Q: The target is a nitroreductase family deazaflavin-dependent oxidoreductase from Mycobacteriaceae.
Target sequence: MAIIEHTGRKSGKSYQTPVVAFVVGGTLSEVLNYGTKSDWVRNVESAGSAPVVHQGKRYELTSPRILPLDSAEPPPAVRVIRGPTRSALHATLTPP
Starting binder sequence: GIDYERVFEESLEDAKEYLRRKGVEEIDVEELFDEAERRFGREWRSEKEKYKEADDEEDRRHYFESYMNFLADAFSLAVIFVFANQ

Predicted complex (target, then binder):
């Protein structure tokens, strides 16, 4: 479980959204099976970065990209779901 | 407004059917989704309650979408579990 902190694109309101994400090798990947247009995804893409809390520690999510699940960058586990309509948010996590 | 329970139940059944078509029939898909609900459902039920109490359209949309993200996360867990057990 990771908590994504993000800010409304127009309102400036702060939100915290719980997600189940793969955190591996200094990266975060979250499978977007329901949709890529949800507020947290759009807010993170708009800001280009977001604070993340994972296992009680804070990180900075940077370089967010929406990638097909069969791309090379996501962990092997996410590639099992392969399909042209499925994507992941994949990003770098850097320590504070 | 939106009937949260109906949309959730319909989307859940669609996700389970998808997994079955991908050949995950040897694994109890129902049990995998029940496990995800036990582990993370409390957080997402909290988001549903925030949706019901929200006065502002942005808050309502945010919390509704956060609750619906449960399906994406539960699906991801089911895939990890299947992968890890092969």
């Amino acid at each position: 479980m990771a908590i994504i902190e993000h800010t409304g694109r127009k309102s400036g309101k702060s939100y915290q959204t719980p997600v189940v994400a793969f955190v591996v090798g200094g990266t975060l990947s979250e499978v977007l099976n329901y949709g890529t247009k949800s507020d947290w995804v759009r807010n993170v893409e708009s800001a280009g970065s977001a604070p993340v809390v994972h296992q009680g520690k804070r990180y900075e999510l940077t370089s967010p990209r929406i990638l097909p699940l069969d791309s090379a960058e996501p962990p092997p586990a996410v590639r099992v779901i392969r399909g042209p309509t499925r994507s992941a948010l994949h990003a770098t996590l850097t320590p504070p | 407004g939106i009937d949260y329970e109906r949309v959730f139940e319909e989307s859940l059944e669609d996700a389970k059917e998808y997994l079955r078509r991908k050949g995950v029939e040897e694994i109890d898909v129902e049990e995998l989704f029940d496990e995800a609900e036990r582990r993370f459902g409390r957080e997402w039920r909290s988001e549903k309650e925030k949706y019901k109490e929200a006065d502002d359209e942005e808050d309502r949309r945010h919390y509704f979408e956060s609750y619906m993200n449960f399906l994406a996360d539960a699906f991801s867990l089911a895939v990890i579990f299947v992968f890890a057990n092969q």
Every structure and every verdict on binding discussed here is computed from predicted models; nothing has been measured. The first candidate carries four mutations: glutamate 9 to aspartate on helix 1, and phenylalanine 64 to tyrosine, asparagine 69 to glutamine and serine 76 to asparagine on helix 3. I was wondering whether you might tell me if these changes make this a weaker binder of the target, as predicted.

A: Not weaker; stronger, in fact, by prediction. This candidate becomes the current lead, and all four mutations carry forward. Positions 9 and 64 have no steady contact with the target before or after. Asn69 only grazes the target's Trp40, while Gln69 makes hydrogen bonds to the target's Glu30 and to the backbone of its Val31. Ser76 has a marginal contact with the target's Asn33; Asn76 hydrogen-bonds to it and packs against Ile81 and Arg82. The longer amide side chains probably help by reaching polar partners, though the four mutations were not separated.

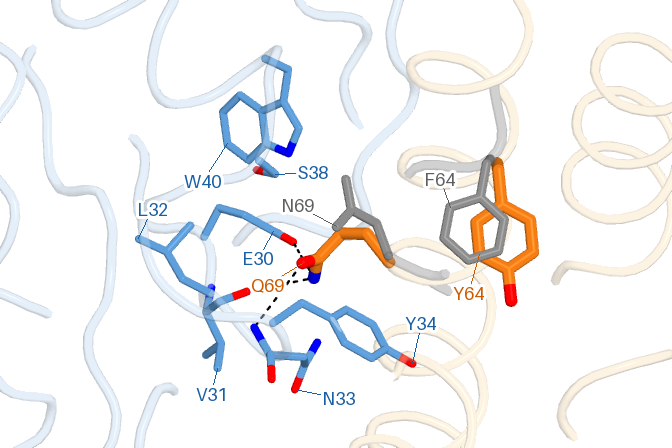
Asparagine 69 to glutamine and phenylalanine 64 to tyrosine, with old side chains gray, new ones orange and target residues, including Glu30, Val31 and Trp40, blue. Dashes in these pictures mark polar contacts in a single prediction; only those that persist from model to model count as bonds in the text.

Q: The next candidate changes two neighbors at the start of helix 3: glutamate 58 to leucine and aspartate 59 to threonine. Is predicted binding lost?

A: Yes, binding is predicted to decline, and by a large margin, so the lead stands. In the lead, Glu58 hydrogen-bonds to the target's Ser11 and packs on its Tyr15. Asp59 forms a salt bridge with the target's Lys13 and a hydrogen bond to Tyr15. For the variant, the model doesn't settle on a trustworthy placement, so its new contacts can't be read. A likely reason is charge: two acids are removed beside a lysine, and neither leucine nor threonine can replace a salt bridge.

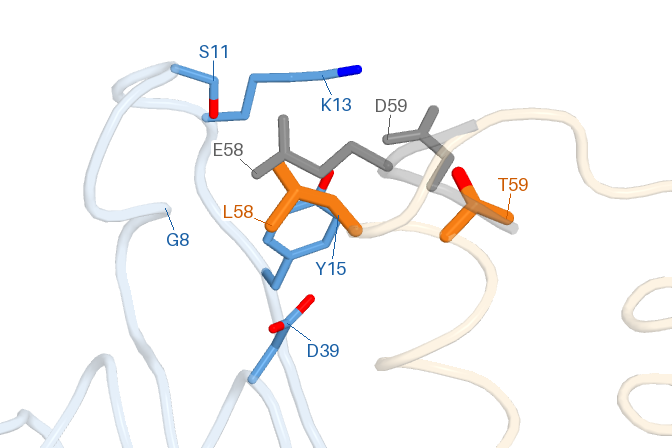
Glutamate 58 to leucine and aspartate 59 to threonine, laid onto the earlier design's pose, near target residues Ser11, Lys13 and Tyr15.

Q: Serine 66 to methionine and aspartate 73 to valine come next, both on helix 3. Is this variant predicted to bind the target more weakly than the current lead, or more strongly?

A: More weakly, by prediction, so neither mutation is kept. Ser66 lightly touches the target's Thr17 and Pro18; Met66 packs on Thr17 and Trp40. Asp73 hydrogen-bonds to the target's Asn33 and to the backbone of its Val20, despite sitting near the like-charged Glu30. Val73 still packs on Val20 but loses both hydrogen bonds, since its side chain is purely hydrocarbon. That loss may outweigh the extra contact at 66. Gln69 also gives up its bond to the backbone of Val31.

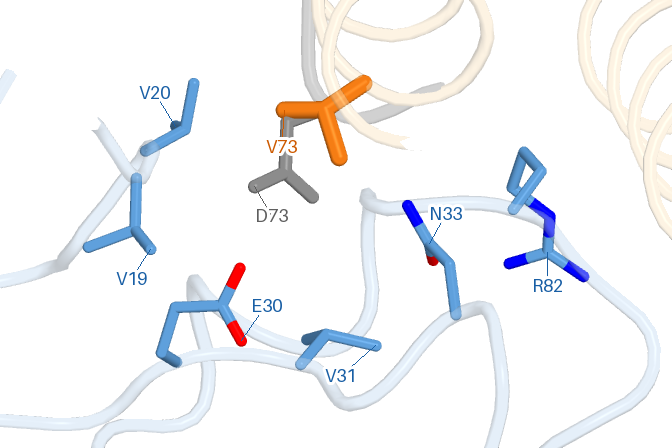
Aspartate 73 to valine, near target residues Val20, Glu30 and Asn33.

Q: The following candidate pairs glutamate 65 to tyrosine with glutamine 69 to histidine, again on helix 3. Would it be possible for you to tell me how predicted binding shifts, if at all?

A: It is predicted to shift downward, and the lead is unchanged. Glu65 packs on the target's Ser38 and hydrogen-bonds to the backbone of Asp39, though its charge matches that of Asp39. Tyr65 keeps Ser38 and adds packing on Tyr34, but the hydrogen bond is gone. At 69, both of glutamine's hydrogen bonds, to Glu30 and to the backbone of Val31, disappear; His69 makes only glancing contact with Val19, Glu30 and Trp40. The likeliest reason is this loss of polar contacts, but the shares of the two mutations can't be told apart.

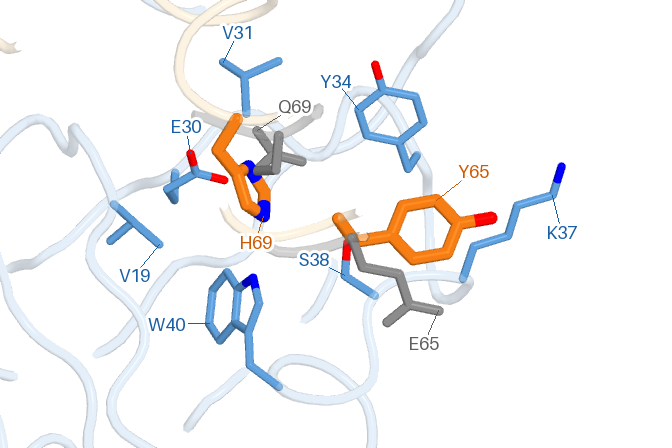
Glutamine 69 to histidine and glutamate 65 to tyrosine, near target residues Glu30, Val31, Tyr34 and Ser38.

Q: Phenylalanine 8 to tyrosine on helix 1 is combined with glutamate 65 to glutamine on helix 3. Would that be a step backward for this binder's predicted binding?

A: No, more like standing still: predicted binding is about equal, and the lead is retained. Phe8 has only a slight contact with the target's Tyr34, and Tyr8 has no steady one. Gln65 keeps the packing on Ser38 and the hydrogen bond to the backbone of Asp39, and also packs on Asp39. Glutamine is close to glutamate in size and still polar, which may be why so little changes. Removing the like charge near Asp39 brings no visible gain here.

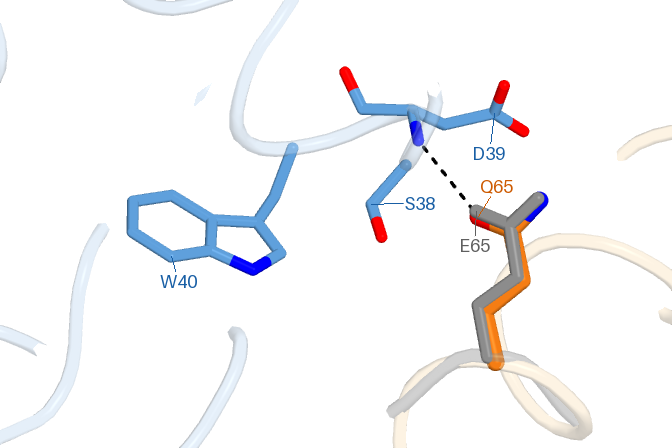
Glutamate 65 to glutamine, near target residues Ser38, Asp39 and Trp40.

Q: Four mutations arrive together: tyrosine 18 to alanine on helix 1, with histidine 62 to arginine, methionine 68 to leucine and phenylalanine 70 to leucine on helix 3. I was wondering whether you might tell me if they make this a weaker binder, as predicted.

A: Yes, a weaker binder, by prediction, and none of the four is adopted. Ala18 loses a faint contact with the target's Val80. Arg62 replaces a hydrogen bond to the target's Asp39 with a salt bridge, while still packing on Tyr15 and Asp39. Leu68 keeps its packing on Tyr34 and gains a hydrogen bond there through its own backbone. Leu70 holds on to Met1 and Pro18 but drops Val19 and Val20. One possible reason is that a second arginine adds little where the binder's Arg61 already pairs with Asp39; Arg61 loses its packing there. The set as a whole gives no cleaner answer.

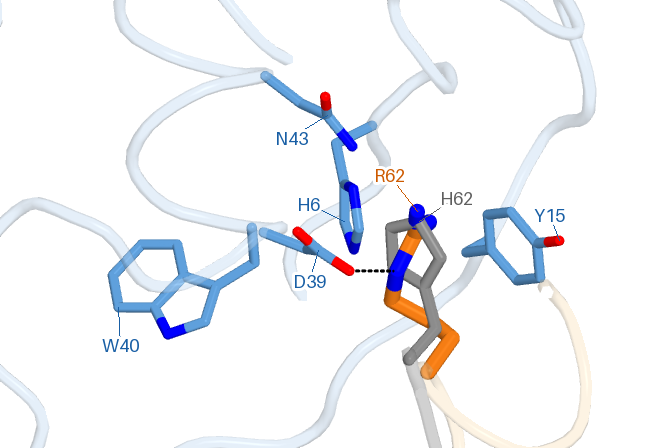
Histidine 62 to arginine, near target residues Tyr15 and Asp39.

Q: Glutamate 43 to aspartate on helix 2 is joined by aspartate 59 to proline on helix 3. Is predicted binding lost?

A: Yes, binding is predicted to fall sharply, and the lead stays put. Glu43 packs on the target's Met1, while Asp59 holds the salt bridge with Lys13 and the hydrogen bond to Tyr15. The model again gives no reliable placement for the variant, so neither new side chain can be assessed. Proline has no charge to offer Lys13 and fits poorly within most helices, so position 59 is the likelier source of trouble, though the pair was tested only together.

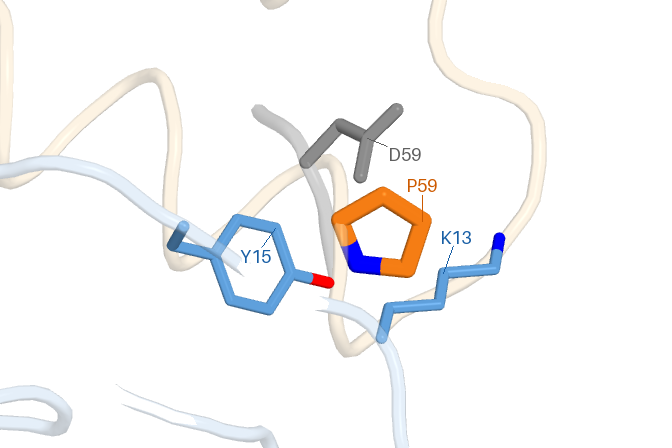
Aspartate 59 to proline, near target residues Lys13 and Tyr15.

Q: Another group of four: aspartate 14 to asparagine on helix 1, glutamate 43 to valine on helix 2, and phenylalanine 70 to histidine and isoleucine 80 to valine on helix 3. Is this variant predicted to bind more weakly than the current lead, or more strongly?

A: Probably neither; the prediction is roughly equal, and the lead remains. Position 14 has no steady contact either way. Val43 packs on the target's Pro18 where Glu43 packs on Met1. His70 only skims Met1, Pro18 and Val19, whereas Phe70 packs on all three and on Val20. The binder's Val80 keeps Ile81 and adds the target's Phe22 and Val80. Gains in greasy contact at 43 and 80 may offset the loss at 70, but the combination can't prove it.

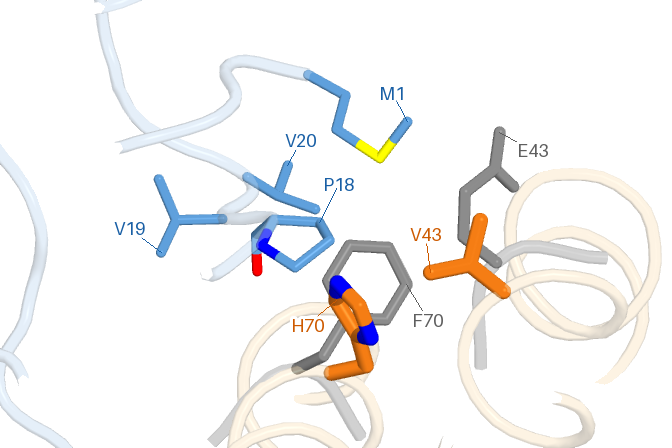
Phenylalanine 70 to histidine and glutamate 43 to valine, near target residues Met1, Pro18, Val19 and Val20.

Q: Two helix 3 positions return with new side chains: glutamate 65 to leucine and aspartate 73 to tyrosine. Would it be possible for you to tell me how predicted binding shifts, if at all?

A: It shifts downward, and steeply, in the prediction; the lead is kept. Glu65 brings its hydrogen bond to the backbone of the target's Asp39, and Asp73 brings its bonds to Asn33 and the backbone of Val20. No dependable pose emerges for the variant, so what replaces them is unknown. Leucine cannot hydrogen-bond through its side chain, and tyrosine is much bulkier than aspartate, so either mutation could be at fault.

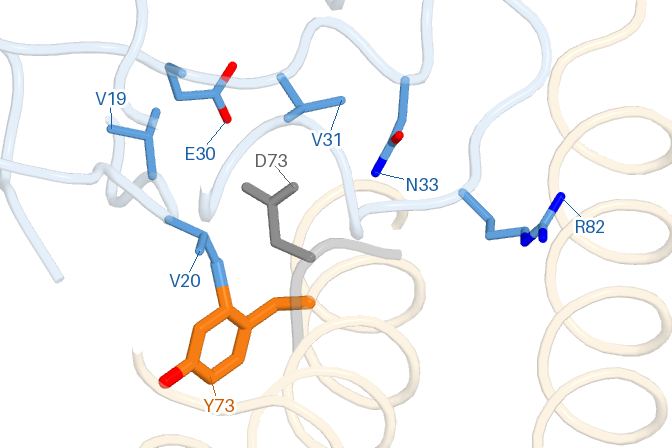
Aspartate 73 to tyrosine, near target residues Val20, Glu30 and Asn33.

Q: Glutamate 43 to valine on helix 2 reappears, this time with leucine 77 to tryptophan on helix 3. Would this be a step backward in predicted binding?

A: No, a step forward, and a large one by prediction. The candidate becomes the current lead, carrying both Val43 and Trp77. Val43 packs on the target's Met1 and Pro18, where Glu43 reaches only Met1. A small hydrophobic side chain plausibly suits that greasy patch better than a charged one. Trp77, like Leu77, merely brushes Val20. These contacts look too modest to explain so large a gain, and the two mutations were not tested apart.

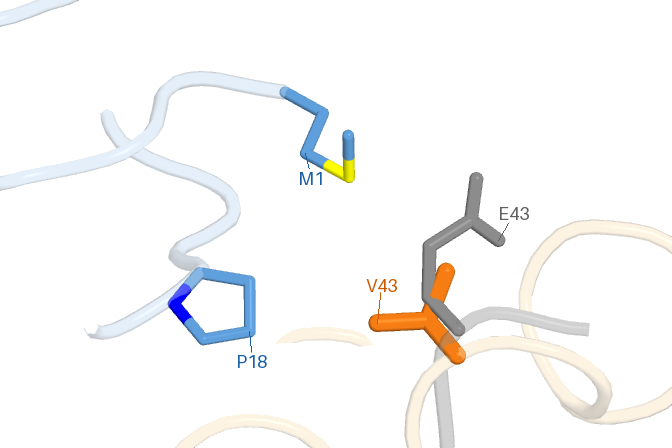
Glutamate 43 to valine, near target residues Met1 and Pro18.

Q: Alanine 72 to methionine and asparagine 76 to threonine are next, both on helix 3. I was wondering whether you might tell me if they make this a weaker binder, as predicted.

A: Yes, weaker, according to the prediction, so both are dropped. Ala72 packs on the target's Asn33 and Tyr34; the larger Met72 keeps only Asn33. Asn76 hydrogen-bonds to Asn33 and packs on Ile81, while Thr76 retains just the packing. The missing hydrogen bond is a plausible part of the cost. Contacts shift elsewhere too: Tyr18 leaves Arg82, and Met68 loses the hydrogen bond its backbone makes to Tyr34.

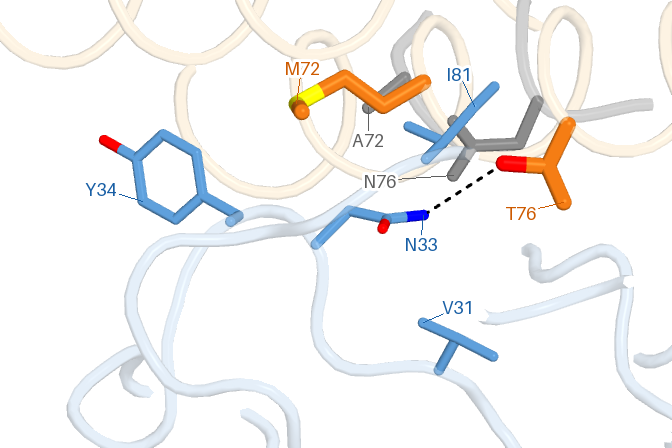
Asparagine 76 to threonine and alanine 72 to methionine, near target residues Asn33, Tyr34 and Ile81.

Q: The next candidate changes aspartate 14 to isoleucine on helix 1 and glutamate 47 to lysine on helix 2. Is predicted binding lost?

A: Yes, a large decline is predicted, and the lead holds. In this lead Asp14 packs on the target's Arg82, and Ile14 scarcely reaches it. Lys47 keeps Glu47's packing on Pro18 and adds a hydrogen bond to the backbone of Gln16, so the contacts at 47 don't account for the drop. Losing a negative charge beside Arg82 may matter, but asparagine at 14 came out even in an earlier combination, where Asp14 had no steady contact to lose. Val7 also gives up its packing on Pro84.

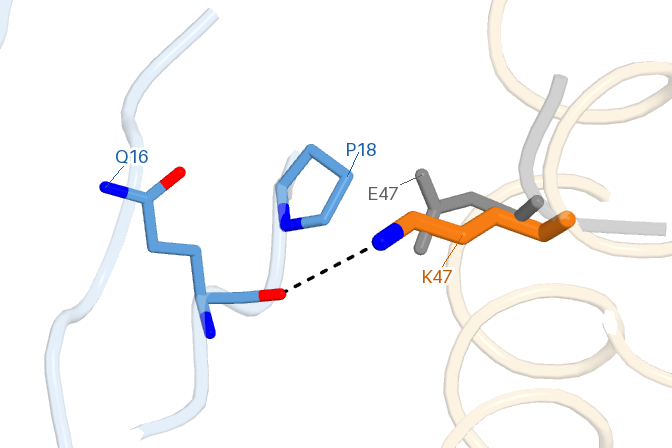
Glutamate 47 to lysine, near target residues Gln16 and Pro18.

Q: Serine 66 to glutamate is paired with alanine 72 to histidine, both on helix 3. Is this variant predicted to bind more weakly than the current lead, or more strongly?

A: More weakly, by prediction, and the lead is unaltered. The direct contacts suggest otherwise. Glu66 packs on the target's Thr17 and hydrogen-bonds to it, where Ser66 makes only light contact with Gln16, Thr17 and Pro18. His72 keeps the packing on Asn33 and Tyr34 and adds a hydrogen bond to Tyr34. Against that, Arg61 loses its packing on Asp39, and Met68 loses its backbone hydrogen bond to Tyr34. The contacts don't clearly explain the result.

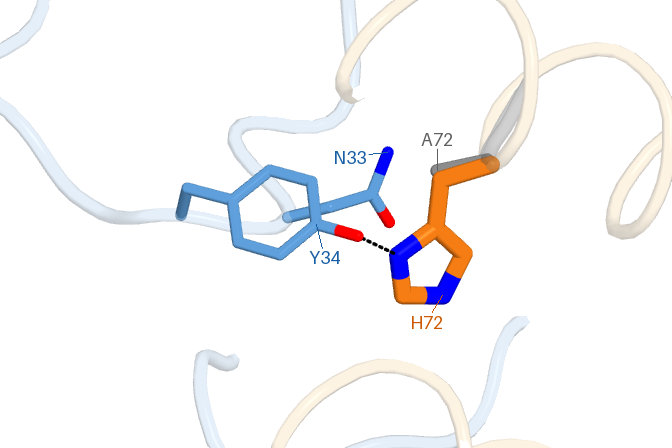
Alanine 72 to histidine, near target residues Asn33 and Tyr34.

Q: Phenylalanine 8 to isoleucine on helix 1 comes with glutamate 58 to glutamine on helix 3. Would it be possible for you to tell me how predicted binding shifts, if at all?

A: It is predicted to shift downward by a wide margin, so neither mutation is taken up. Ile8 loses a slight contact with the target's Tyr34. Gln58 keeps the hydrogen bond to Ser11 but not the packing on Tyr15. It also lacks glutamate's negative charge, which may suit a region containing Lys13. Val7, Asp14 and Met68 each lose a contact as well, so the damage isn't confined to the mutated positions.

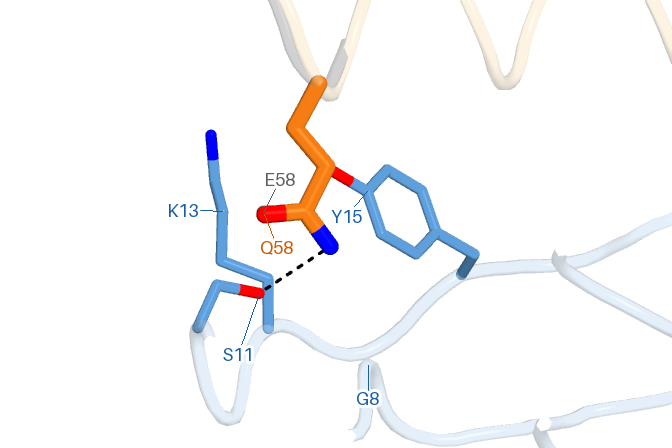
Glutamate 58 to glutamine, near target residues Ser11, Lys13 and Tyr15.

Q: Isoleucine 2 to aspartate, in the loop before helix 1, is combined with phenylalanine 40 to glutamine on helix 2. Would that be a step backward in predicted binding?

A: Yes, binding is predicted to worsen greatly, and the lead remains in place. Ile2 packs on the target's Tyr34, and Asp2 makes no steady contact. Phe40 packs on Val20, which Gln40 hardly meets. Both mutations put a polar group where a hydrophobic one was touching the target, a likely reason for the drop. Tyr64 and Glu65 pick up packing on Tyr34, but Val7 and Ala72 lose theirs.

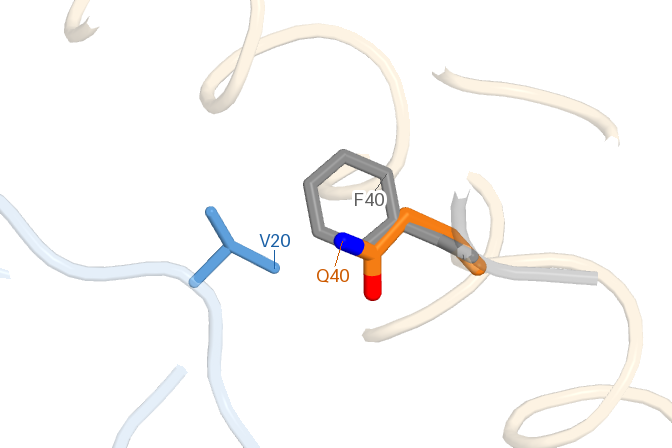
Phenylalanine 40 to glutamine, near target residue Val20.

Q: Serine 11 to methionine on helix 1 and alanine 72 to glycine on helix 3 form the next candidate. I was wondering whether you might tell me if they make this a weaker binder, as predicted.

A: Not weaker; stronger, by prediction. It takes over as the current lead, with Met11 and Gly72 carried forward. Ser11 only grazes the target's Arg82, Gly83 and Pro84, while Met11 packs on Gly83. Gly72 touches Asn33 and Tyr34 more lightly than Ala72 does. Nearby, Ile2 gains packing on Lys37, Glu10 on Pro84 and Asp14 on Gly83, though Tyr18 loses Val80. Methionine's larger hydrophobic surface probably helps at 11; whether glycine helps or is merely tolerated remains open.

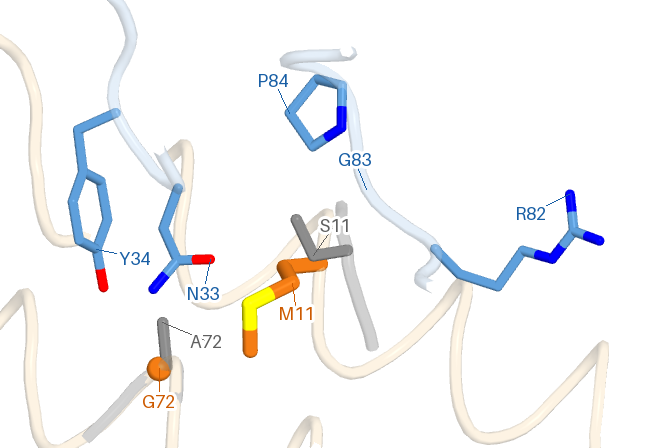
Serine 11 to methionine and alanine 72 to glycine, near target residues Asn33, Tyr34, Arg82, Gly83 and Pro84.

Q: Aspartate 56 to leucine, in the loop before helix 3, is tried with serine 66 to arginine on helix 3. Is predicted binding lost?

A: Yes, a large loss is predicted, and the lead is unchanged. Asp56 forms a salt bridge with the target's Lys13; Leu56 scarcely touches it. Arg66 gains packing on Thr17 and Pro18 and a hydrogen bond to the backbone of Gln16. Those gains evidently don't rescue the variant, and the lost charge pairing at 56 is the likeliest reason.

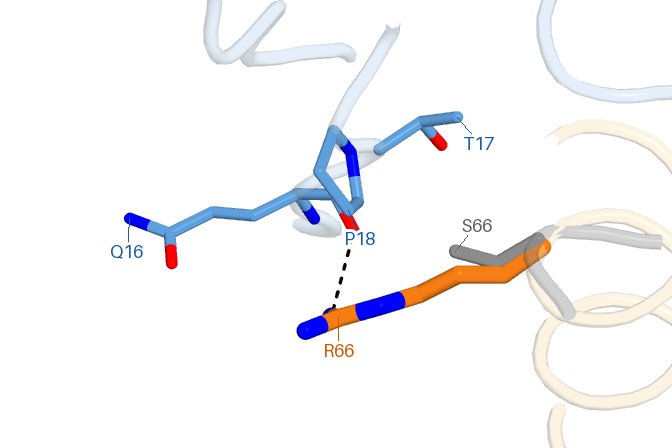
Serine 66 to arginine, near target residues Gln16, Thr17 and Pro18.

Q: Which candidate is predicted best overall, and what does this target want from a binder?

A: The best is the one with Met11 and Gly72, which also carries Asp9, Val43, Tyr64, Gln69, Asn76 and Trp77. It is predicted to bind far more strongly than the starting design.
Final binder sequence: GIDYERVFDEMLEDAKEYLRRKGVEEIDVEELFDEAERRFGRVWRSEKEKYKEADDEEDRRHYYESYMQFLGDAFNWAVIFVFANQ

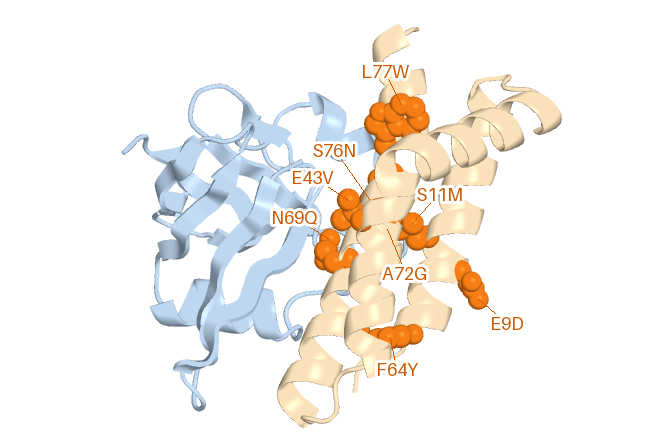
The whole final complex, with the target pale blue, the binder pale orange and the side chains that differ from the start shown as orange spheres.

The predictions favor acids facing the target's Lys13: Asp56 and Asp59 pair with it, and Glu58 sits beside them on Ser11 and Tyr15. Every candidate that replaced one of these fell sharply in the predictions, though always with a second mutation present. Along helix 3, they favor side chains that can hydrogen-bond: Gln69 to Glu30 and the backbone of Val31, Asp73 to Asn33 and the backbone of Val20, and Asn76 to Asn33. Position 65 seems to need polarity more than charge, since glutamine holds even while candidates with tyrosine or leucine do worse.

Hydrophobic side chains suit the patches around Met1, Pro18 and Val20, met by Val43 and Phe40, and around Tyr34 and Gly83, met by Ile2 and Met11. Phe70 makes broad contact, but its importance is unsettled, because histidine there came out even in a mixed candidate. Small residues look safest at 72, and serine at 66, where larger replacements appeared only in candidates predicted to be weaker. Arg61, paired with Asp39, was never varied, so its value is only inferred.

What to avoid, on these predictions, is removing the acids near Lys13, placing polar groups at 2 or 40, or trading helix 3's hydrogen bonds for greasy bulk. New contacts alone are no guarantee: several candidates gained them and were still predicted to bind more weakly.